The starting design is a nanobody (VHH) modelled against a bacterial DNA polymerase beta domain protein region.

Target sequence: MNLPELTPAQKRLVEELCRRHFVRRLALFGSFARGEGREGSDVDLLVSFLEDREPGLLGLMALQEDLGEAFGRTVDLHTPEDLSRFFRDRVVREAVDLLGLVLR

Starting binder sequence: QVQLQESGGGLVQAGGSLRLSCAASGRTDGIQVMAWFRQTPGKEREFVAAILLRRGRELYADSVKGRLTISRGNAKNTVSLQMNVLKPDDTAVYYCAAHTVEADEPYDYWGQGTQVTVSS

Structure prediction before any mutation:
Amino acid sequence: MNLPELTPAQKRLVEELCRRHFVRRLALFGSFARGEGREGSDVDLLVSFLEDREPGLLGLMALQEDLGEAFGRTVDLHTPEDLSRFFRDRVVREAVDLLGLVLR
Amino acid sequence: QVQLQESGGGLVQAGGSLRLSCAASGRTDGIQVMAWFRQTPGKEREFVAAILLRRGRELYADSVKGRLTISRGNAKNTVSLQMNVLKPDDTAVYYCAAHTVEADEPYDYWGQGTQVTVSS
């Protein structure tokens, strides 16, 4: 299944979280990006930040939790640097950019 | 503006248990995450476990999953780390950490650490 569309309220919350946390890019990848998601699937998100604004691990966990609330699902938040070299290029290519869709 | 105090460390035999506690004081209203890290000499500090205080989600490093449990303590702004089936490899200084947002700015705070030593 594809990821259910966010309500307008959820989109506004994601936009505010991204702005407040200096997010440059937020993109969907993994099973929901491929249309292979299931009802219990986590939402895999790829995130990058404005230069010199990348949070530490705890800040990333806090953002992950807040995004999970906005999506109504468990969110697994990743940076490109967290991905193995074997998967990085593939994941970046398959990712569906959410920031351009949400922050417009 | 947040002070963290760890307690409960000590010496224990392999297979044994310990319970660590961390109490936060000061301006604690903005704490969003409390966590445990550990460090052995010559290595970087490694993540152990975290609890996301708003909804209580628990996160664990793979190396400790199933043996260590983070939970809220009985007192406000306190977290515990229940450590079971301890191994010599768990020997480290354990640090409590907290992530806050104060006036829209994030801050990380660290305790001074408590030594856990697991003898074979």
């Amino acid at each position: 299944m594809n990821l259910p569309e966010l309500t307008p309220a959820q989109k506004r919350l994601v936009e505010e979280l991204c702005r407040r946390h200096f997010v440059r890019r937020l993109a969907l990848f993994g099973s929901f990006a491929r249309g292979e998601g299931r009802e219990g699937s986590d939402v895999d998100l790829l995130v990058s930040f404005l230069e010199d604004r990348e949070p530490g691990l705890l800040g990333l966990m806090a953002l992950q939790e807040d995004l999970g609330e906005a999506f109504g699902r468990t969110v697994d938040l990743h940076t490109p640097e967290d991905l193995s070299r074997f998967f990085r290029d593939r994941v970046v290519r398959e990712a569906v950019d959410l920031l351009g869709l949400v922050l417009r | 503006q947040v002070q963290l105090q760890e307690s409960g460390g000590g010496l224990v035999q392999a297979g044994g248990s310990l319970r660590l506690s961390c109490a936060a004081s000061g301006r604690t209203d903005g704490i969003q995450v409390m966590a445990w890290f550990r460090q052995t000499p010559g290595k970087e500090r490694e993540f152990v476990a975290a609890i996301l205080l708003r909804r209580g989600r628990e996160l664990y490093a793979d190396s400790v999953k199933g043996r260590l449990t983070i939970s809220r303590g009985n007192a406000k702004n306190t977290v515990s780390l229940q450590m079971n089936v301890l191994k010599p490899d768990d020997t480290a200084v354990y640090y409590c950490a907290a992530h806050t947002v104060e006036a829209d700015e994030p801050y990380d705070y660290w305790g001074q650490g408590t030594q856990v030593t697991v003898s074979s």

All structures and binding effects here are computed, not measured. Residues are numbered sequentially along each chain, without an antibody numbering scheme.

The binder sits against a target helix that is hydrophobic at one end and acidic at the other. Binder residues V33, F37, F47, A50, L52, L59 and H99 cover the target's L57, L58, G59, M61 and A62. The binder's CDR2 arginines R54, R55 and R57 form salt bridges with target E69, E65 and D76, respectively. This design is the first reference, and each round is compared with the best design so far.

## Round 1: position 52

The variant with L to V at position 52 is expected to show binding on par with the reference, which stays unchanged. Both side chains rest against target M61 and E65, so a smaller hydrophobic residue appears adequate at this CDR2 site, although contacts elsewhere rearrange.

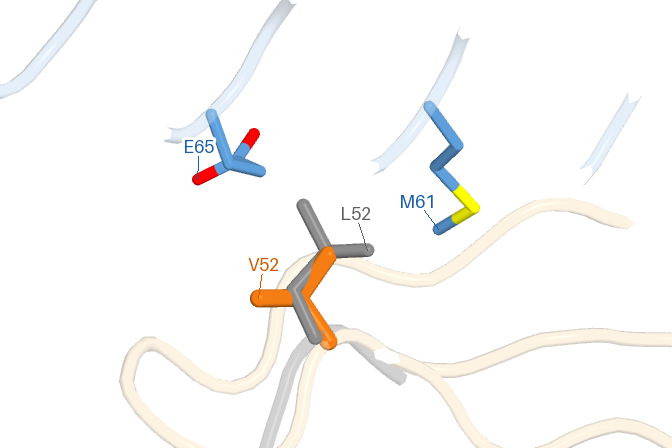
L to V at position 52 beside target M61 and E65, with the old side chain gray, the new one orange and target residues blue. Each close-up shows one of several predicted models, with close polar atoms joined by dashes; only those that persist from model to model count as bonds in the text.

## Round 2: position 58

With E to P at position 58, the binder is predicted to bind more loosely, and the edit is dropped. Neither residue makes lasting contact with the target. Proline restricts the backbone and lacks an amide hydrogen, so it may disturb CDR2 between the binder's contacting R57 and L59.

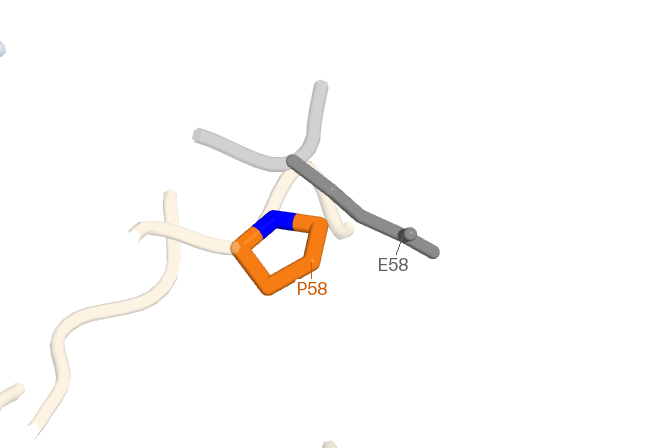
E to P at position 58, with no target residue near enough to draw.

## Round 3: positions 55 and 59

R to Y at position 55 with L to G at position 59 leaves the predicted hold on the target far looser. The edits remove a salt bridge to target E65 and a side chain covering target M61, and the binder can no longer be placed reliably. Either edit could be responsible, and neither is kept.

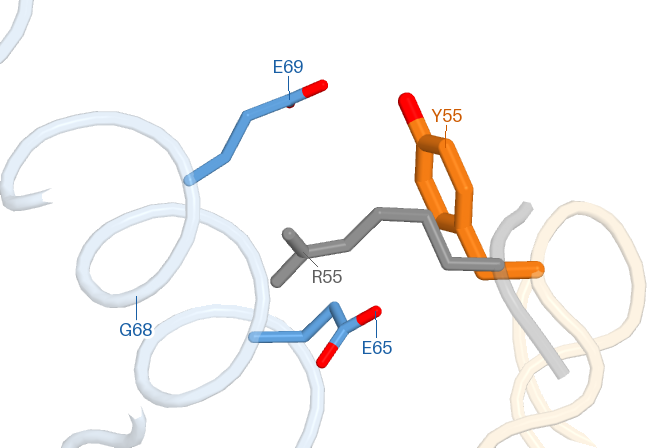
R to Y at position 55, overlaid on the reference pose, with target E65, G68 and E69.

## Round 4: position 97

For A to F at position 97, predicted binding is far lower, so alanine stays. This CDR3 alanine only grazes target L58, and the variant has no dependable docking arrangement. There is probably too little room for an aromatic ring.

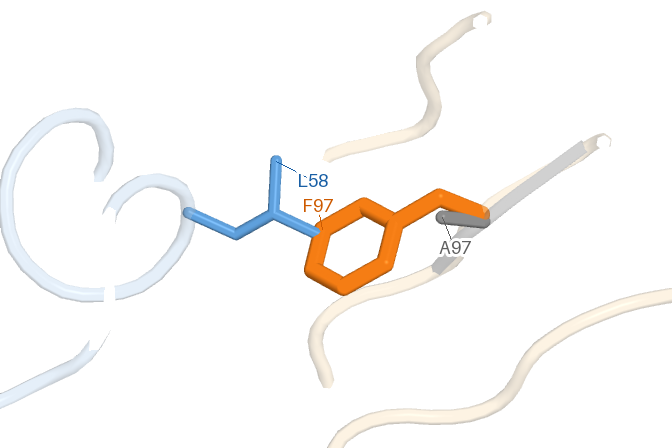
A to F at position 97, overlaid on the reference pose, with target L58.

## Round 5: positions 32 and 55

The variant with Q to F at position 32 and R to Q at position 55 is expected to show far weaker binding than the reference. Originally, binder Q32 brushes target A62 and binder R55 pairs with target E65. The variant's placement is too uncertain to show whether the added ring or the lost charge matters more. Both edits are discarded.

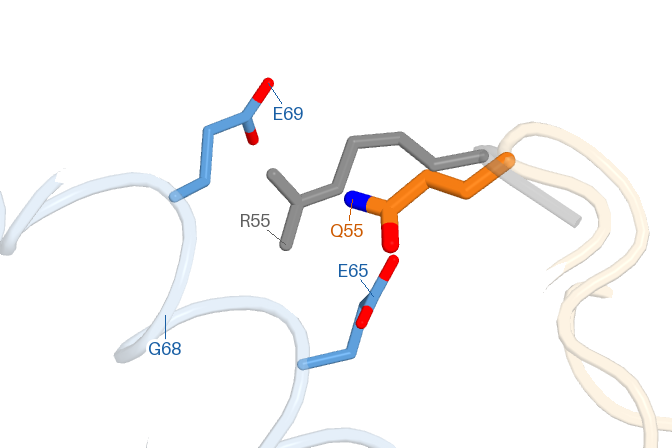
R to Q at position 55, overlaid on the reference pose, with target E65, G68 and E69.

## Round 6: positions 55 and 100

Once R to S at position 55 and T to V at position 100 are made, the binder is predicted to bind more tightly. Serine replaces the salt bridge to target E65 with hydrogen bonding that includes a backbone interaction, which may seat CDR2 more snugly. Binder position 100 has no persistent partner before or after. This round alone cannot divide the credit, and both edits enter the new reference.

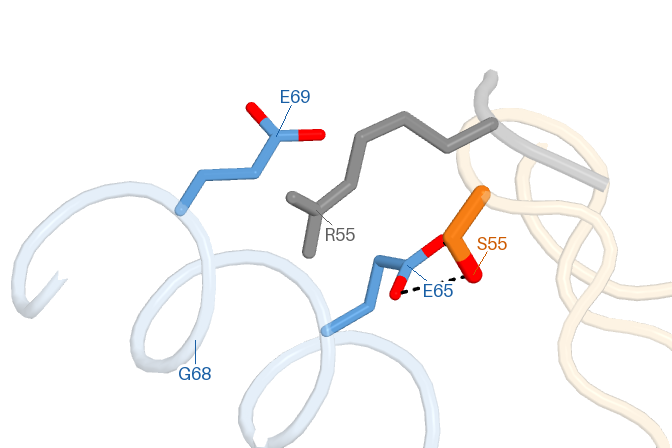
R to S at position 55, with target E65, G68 and E69.

## Round 7: position 99

H to F at position 99 leaves the predicted hold about as it was, and histidine stays. Phenylalanine preserves the contacts with target L58 and G59 and also reaches target H21 and A62. However, binder V33 loses target M61 and binder R57 loses its hydrogen bond to target V75, so gains and losses may cancel.

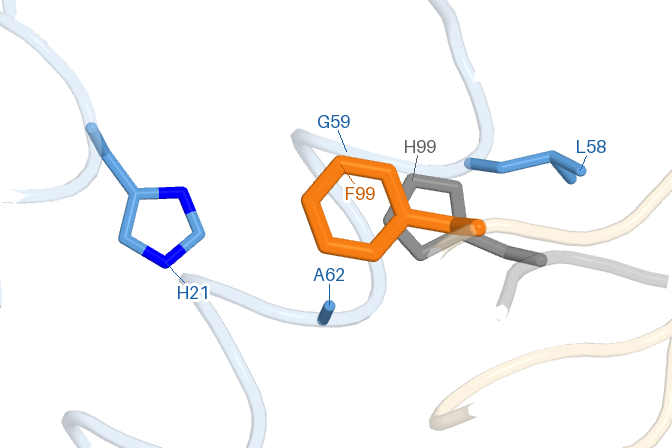
H to F at position 99, with target H21, L58, G59 and A62.

## Round 8: position 55

For S to R at position 55, predicted binding is lower. The salt bridge to target E65 returns, but the hydrogen bonding disappears, as does the contact between binder V33 and target M61. Because binder V100 is still present, this reversal isolates a benefit from serine, which is retained. An opposite charge is not automatically the best partner for an acidic residue.

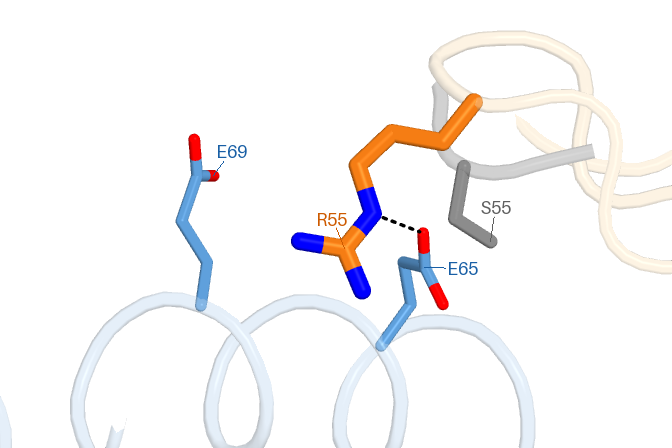
S to R at position 55, with target E65 and E69.

## Round 9: position 55

The variant with S to T at position 55 is expected to show weaker binding than the reference. Threonine also carries a hydroxyl, yet it fails to maintain the hydrogen bonds to target E65. Its extra methyl group may obstruct the geometry available to serine, which again stays.

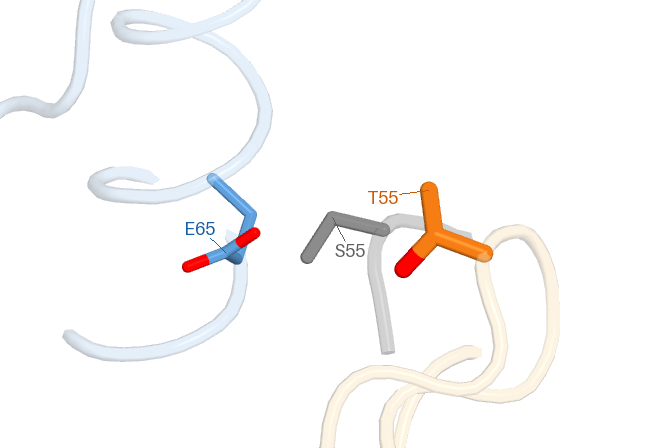
S to T at position 55, with target E65.

## Round 10: position 102

With E to I at position 102, the binder is expected to bind much as before. Neither residue consistently meets the target, which probably explains why exchanging a charge for a hydrophobic group matters little at this CDR3 site. The edit is not carried forward.

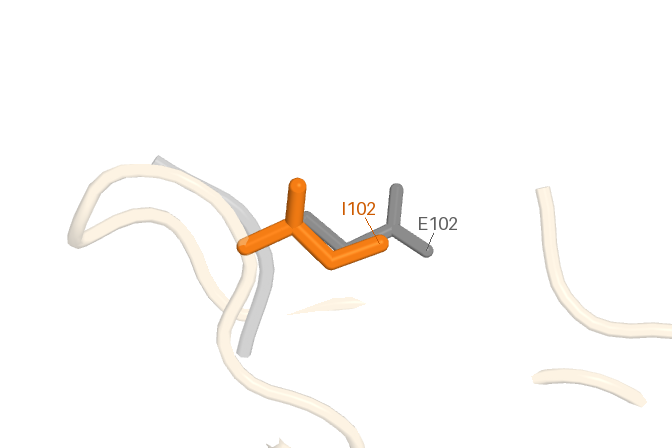
E to I at position 102, with no target residue near enough to draw.

## Round 11: position 54

R to H at position 54 leaves the predicted hold far looser, and it is rejected. Arginine forms salt bridges with target D66 and E69, whereas histidine only skims target E65 and E69. Shorter and mostly uncharged at neutral pH, histidine seems unable to span the acidic pair.

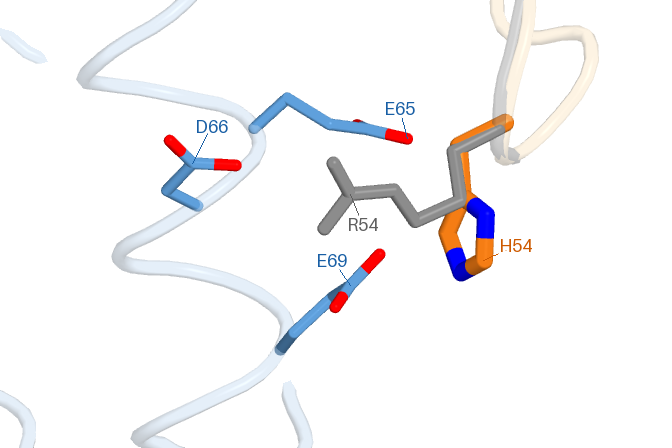
R to H at position 54, with target E65, D66 and E69.

## Round 12: positions 33 and 107

For V to A at position 33 with Y to S at position 107, predicted binding is far lower, and no trustworthy complex emerges. In the reference, binder V33 lies against target M61 and A62, while binder Y107 has no regular target partner. Suspicion falls on the lost valine, although the tyrosine could support CDR3. Neither edit is kept.

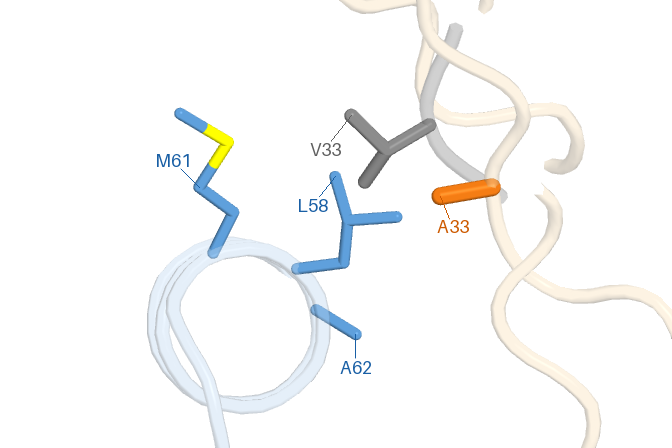
V to A at position 33, with target L58, M61 and A62.

## Round 13: position 33

The variant with V to A at position 33 alone is predicted to show far weaker binding than the reference. Alanine loses target M61 and A62, the binder moves, and its framework residues F37 and F47 give up hydrophobic contacts. Valine, which stays, appears to anchor the binder on the helix. Its loss could account for round 12, leaving the effect of the position 107 edit unknown.

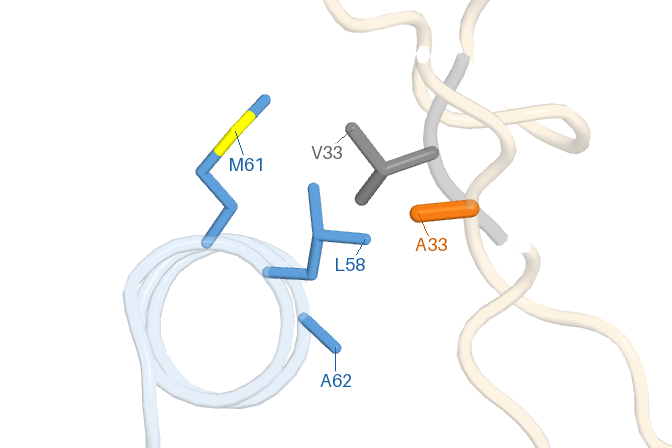
V to A at position 33, with target L58, M61 and A62.

## Round 14: position 54

With R to I at position 54, the binder is predicted to bind far more loosely, and its position on the target becomes uncertain. Isoleucine cannot form the salt bridges to target D66 and E69. As with histidine, the likely problem is lost reach and charge, so arginine remains.

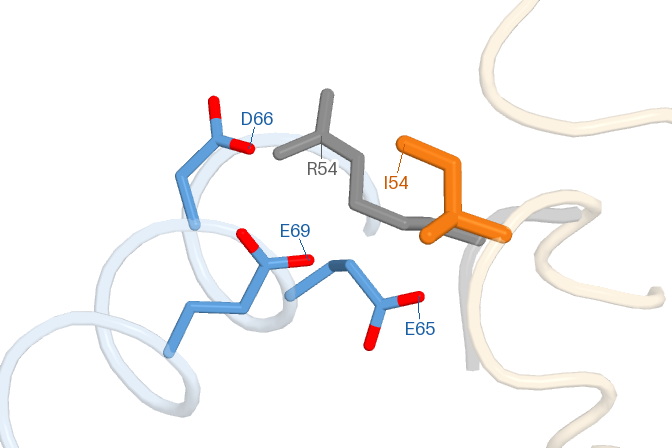
R to I at position 54, overlaid on the reference pose, with target E65, D66 and E69.

## Round 15: positions 50 and 99

A to M at position 50 with H to Y at position 99 leaves the predicted hold looser. Methionine adds target L58 to the existing M61 contact, and tyrosine still meets target L58 and G59. Yet the binder settles differently, with its V33 leaving target M61 and A62 and its R54 approaching the like-charged target R20. Added bulk at either site may cause the displacement, and both edits are dropped.

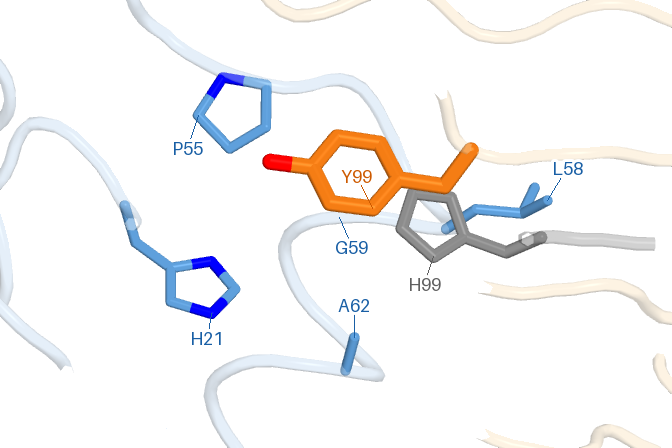
H to Y at position 99, with target H21, P55, L58, G59 and A62.

## Round 16: positions 53 and 54

For L to A at position 53 with R to Y at position 54, predicted binding is far lower, and the variant cannot be positioned with confidence. Binder L53 has no stable target contact to lose, whereas binder R54 bridges target D66 and E69. Losing arginine is the likelier cause, given rounds 11 and 14, though the edits are not separated here. Neither is kept.

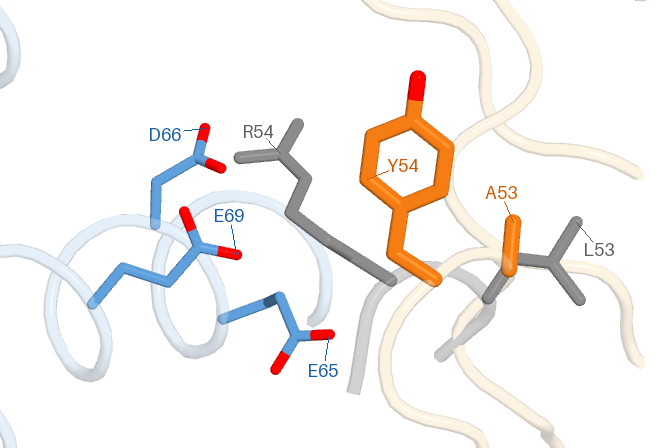
R to Y at position 54 and L to A at position 53, overlaid on the reference pose, with target E65, D66 and E69.

## Round 17: position 58

The variant with E to L at position 58 is expected to show stronger binding, and it becomes the reference. Neither residue holds a contact with the target, so direct interactions do not explain the gain. Elsewhere, binder Q32 and R54 gain backbone hydrogen bonds with target A62 and E65, respectively. Leucine may help by removing a negative charge near an acidic surface without imposing proline's backbone constraints.

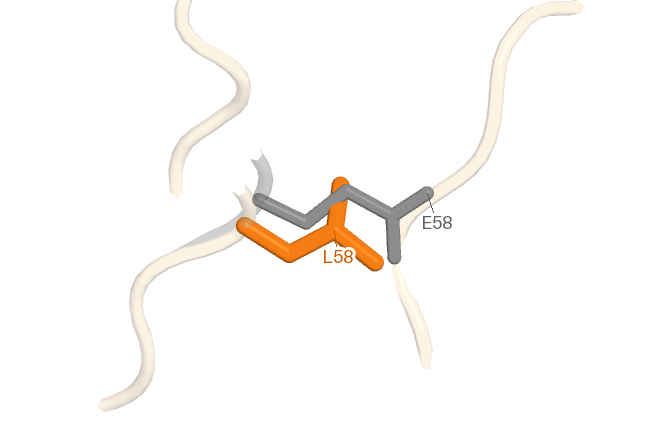
E to L at position 58, with no target residue near enough to draw.

## Round 18: position 32

With Q to R at position 32, the binder is predicted to bind more tightly, and the edit is kept. Like glutamine, arginine lies against target A62 and hydrogen bonds to its backbone. It also replaces a hydrogen bond to target D66 with salt bridges to both E65 and D66. This added charge pairing apparently outweighs a lost contact between binder H99 and target A62.

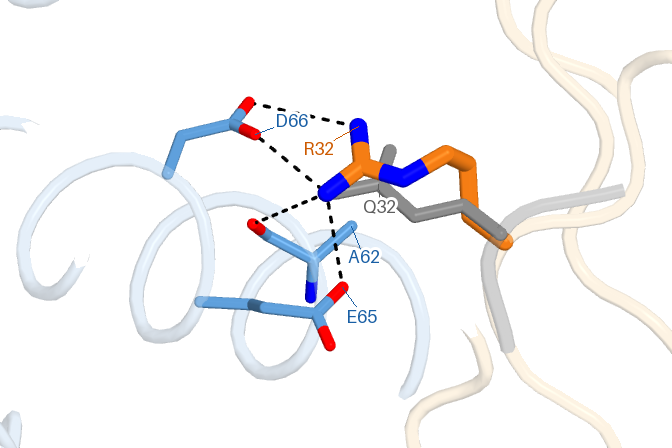
Q to R at position 32, with target A62, E65 and D66.

## The resulting design

The round 18 design is the best overall, with predicted binding far stronger than at the start. It carries Q to R at position 32, R to S at position 55, E to L at position 58 and T to V at position 100.

Final binder sequence: QVQLQESGGGLVQAGGSLRLSCAASGRTDGIRVMAWFRQTPGKEREFVAAILLRSGRLLYADSVKGRLTISRGNAKNTVSLQMNVLKPDDTAVYYCAAHVVEADEPYDYWGQGTQVTVSS

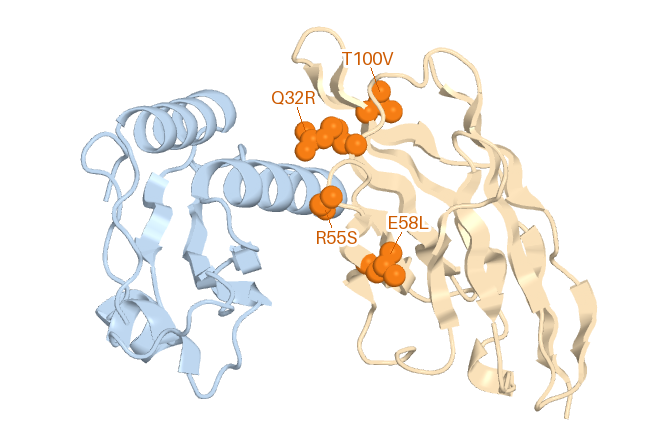
The final complex, with the target pale blue, the binder pale orange and side chains that differ from the start as orange spheres.

At the acidic end of the target helix, the predictions favor long, positive side chains at binder positions 32 and 54, which together engage target E65, D66 and E69. Binder position 55 does best with a small hydrogen-bonding serine, ahead of arginine or threonine. Binder R57 extends the interface to target T74, V75 and D76, and leucine is favored beside it at position 58, apparently for indirect reasons.

At the hydrophobic end, the predictions favor preserving the existing fit. Binder V33 supplies a compact nonpolar contact with target M61 and A62, while binder F37, F47, A50, L52, L59 and H99 cover the surrounding patch. Valine at binder position 52 and phenylalanine at 99 are tolerated without clear gain. The binder edits to avoid are shrinking V33, replacing R54, placing proline at 58 or a large ring at 97, and enlarging positions 50 and 99 together.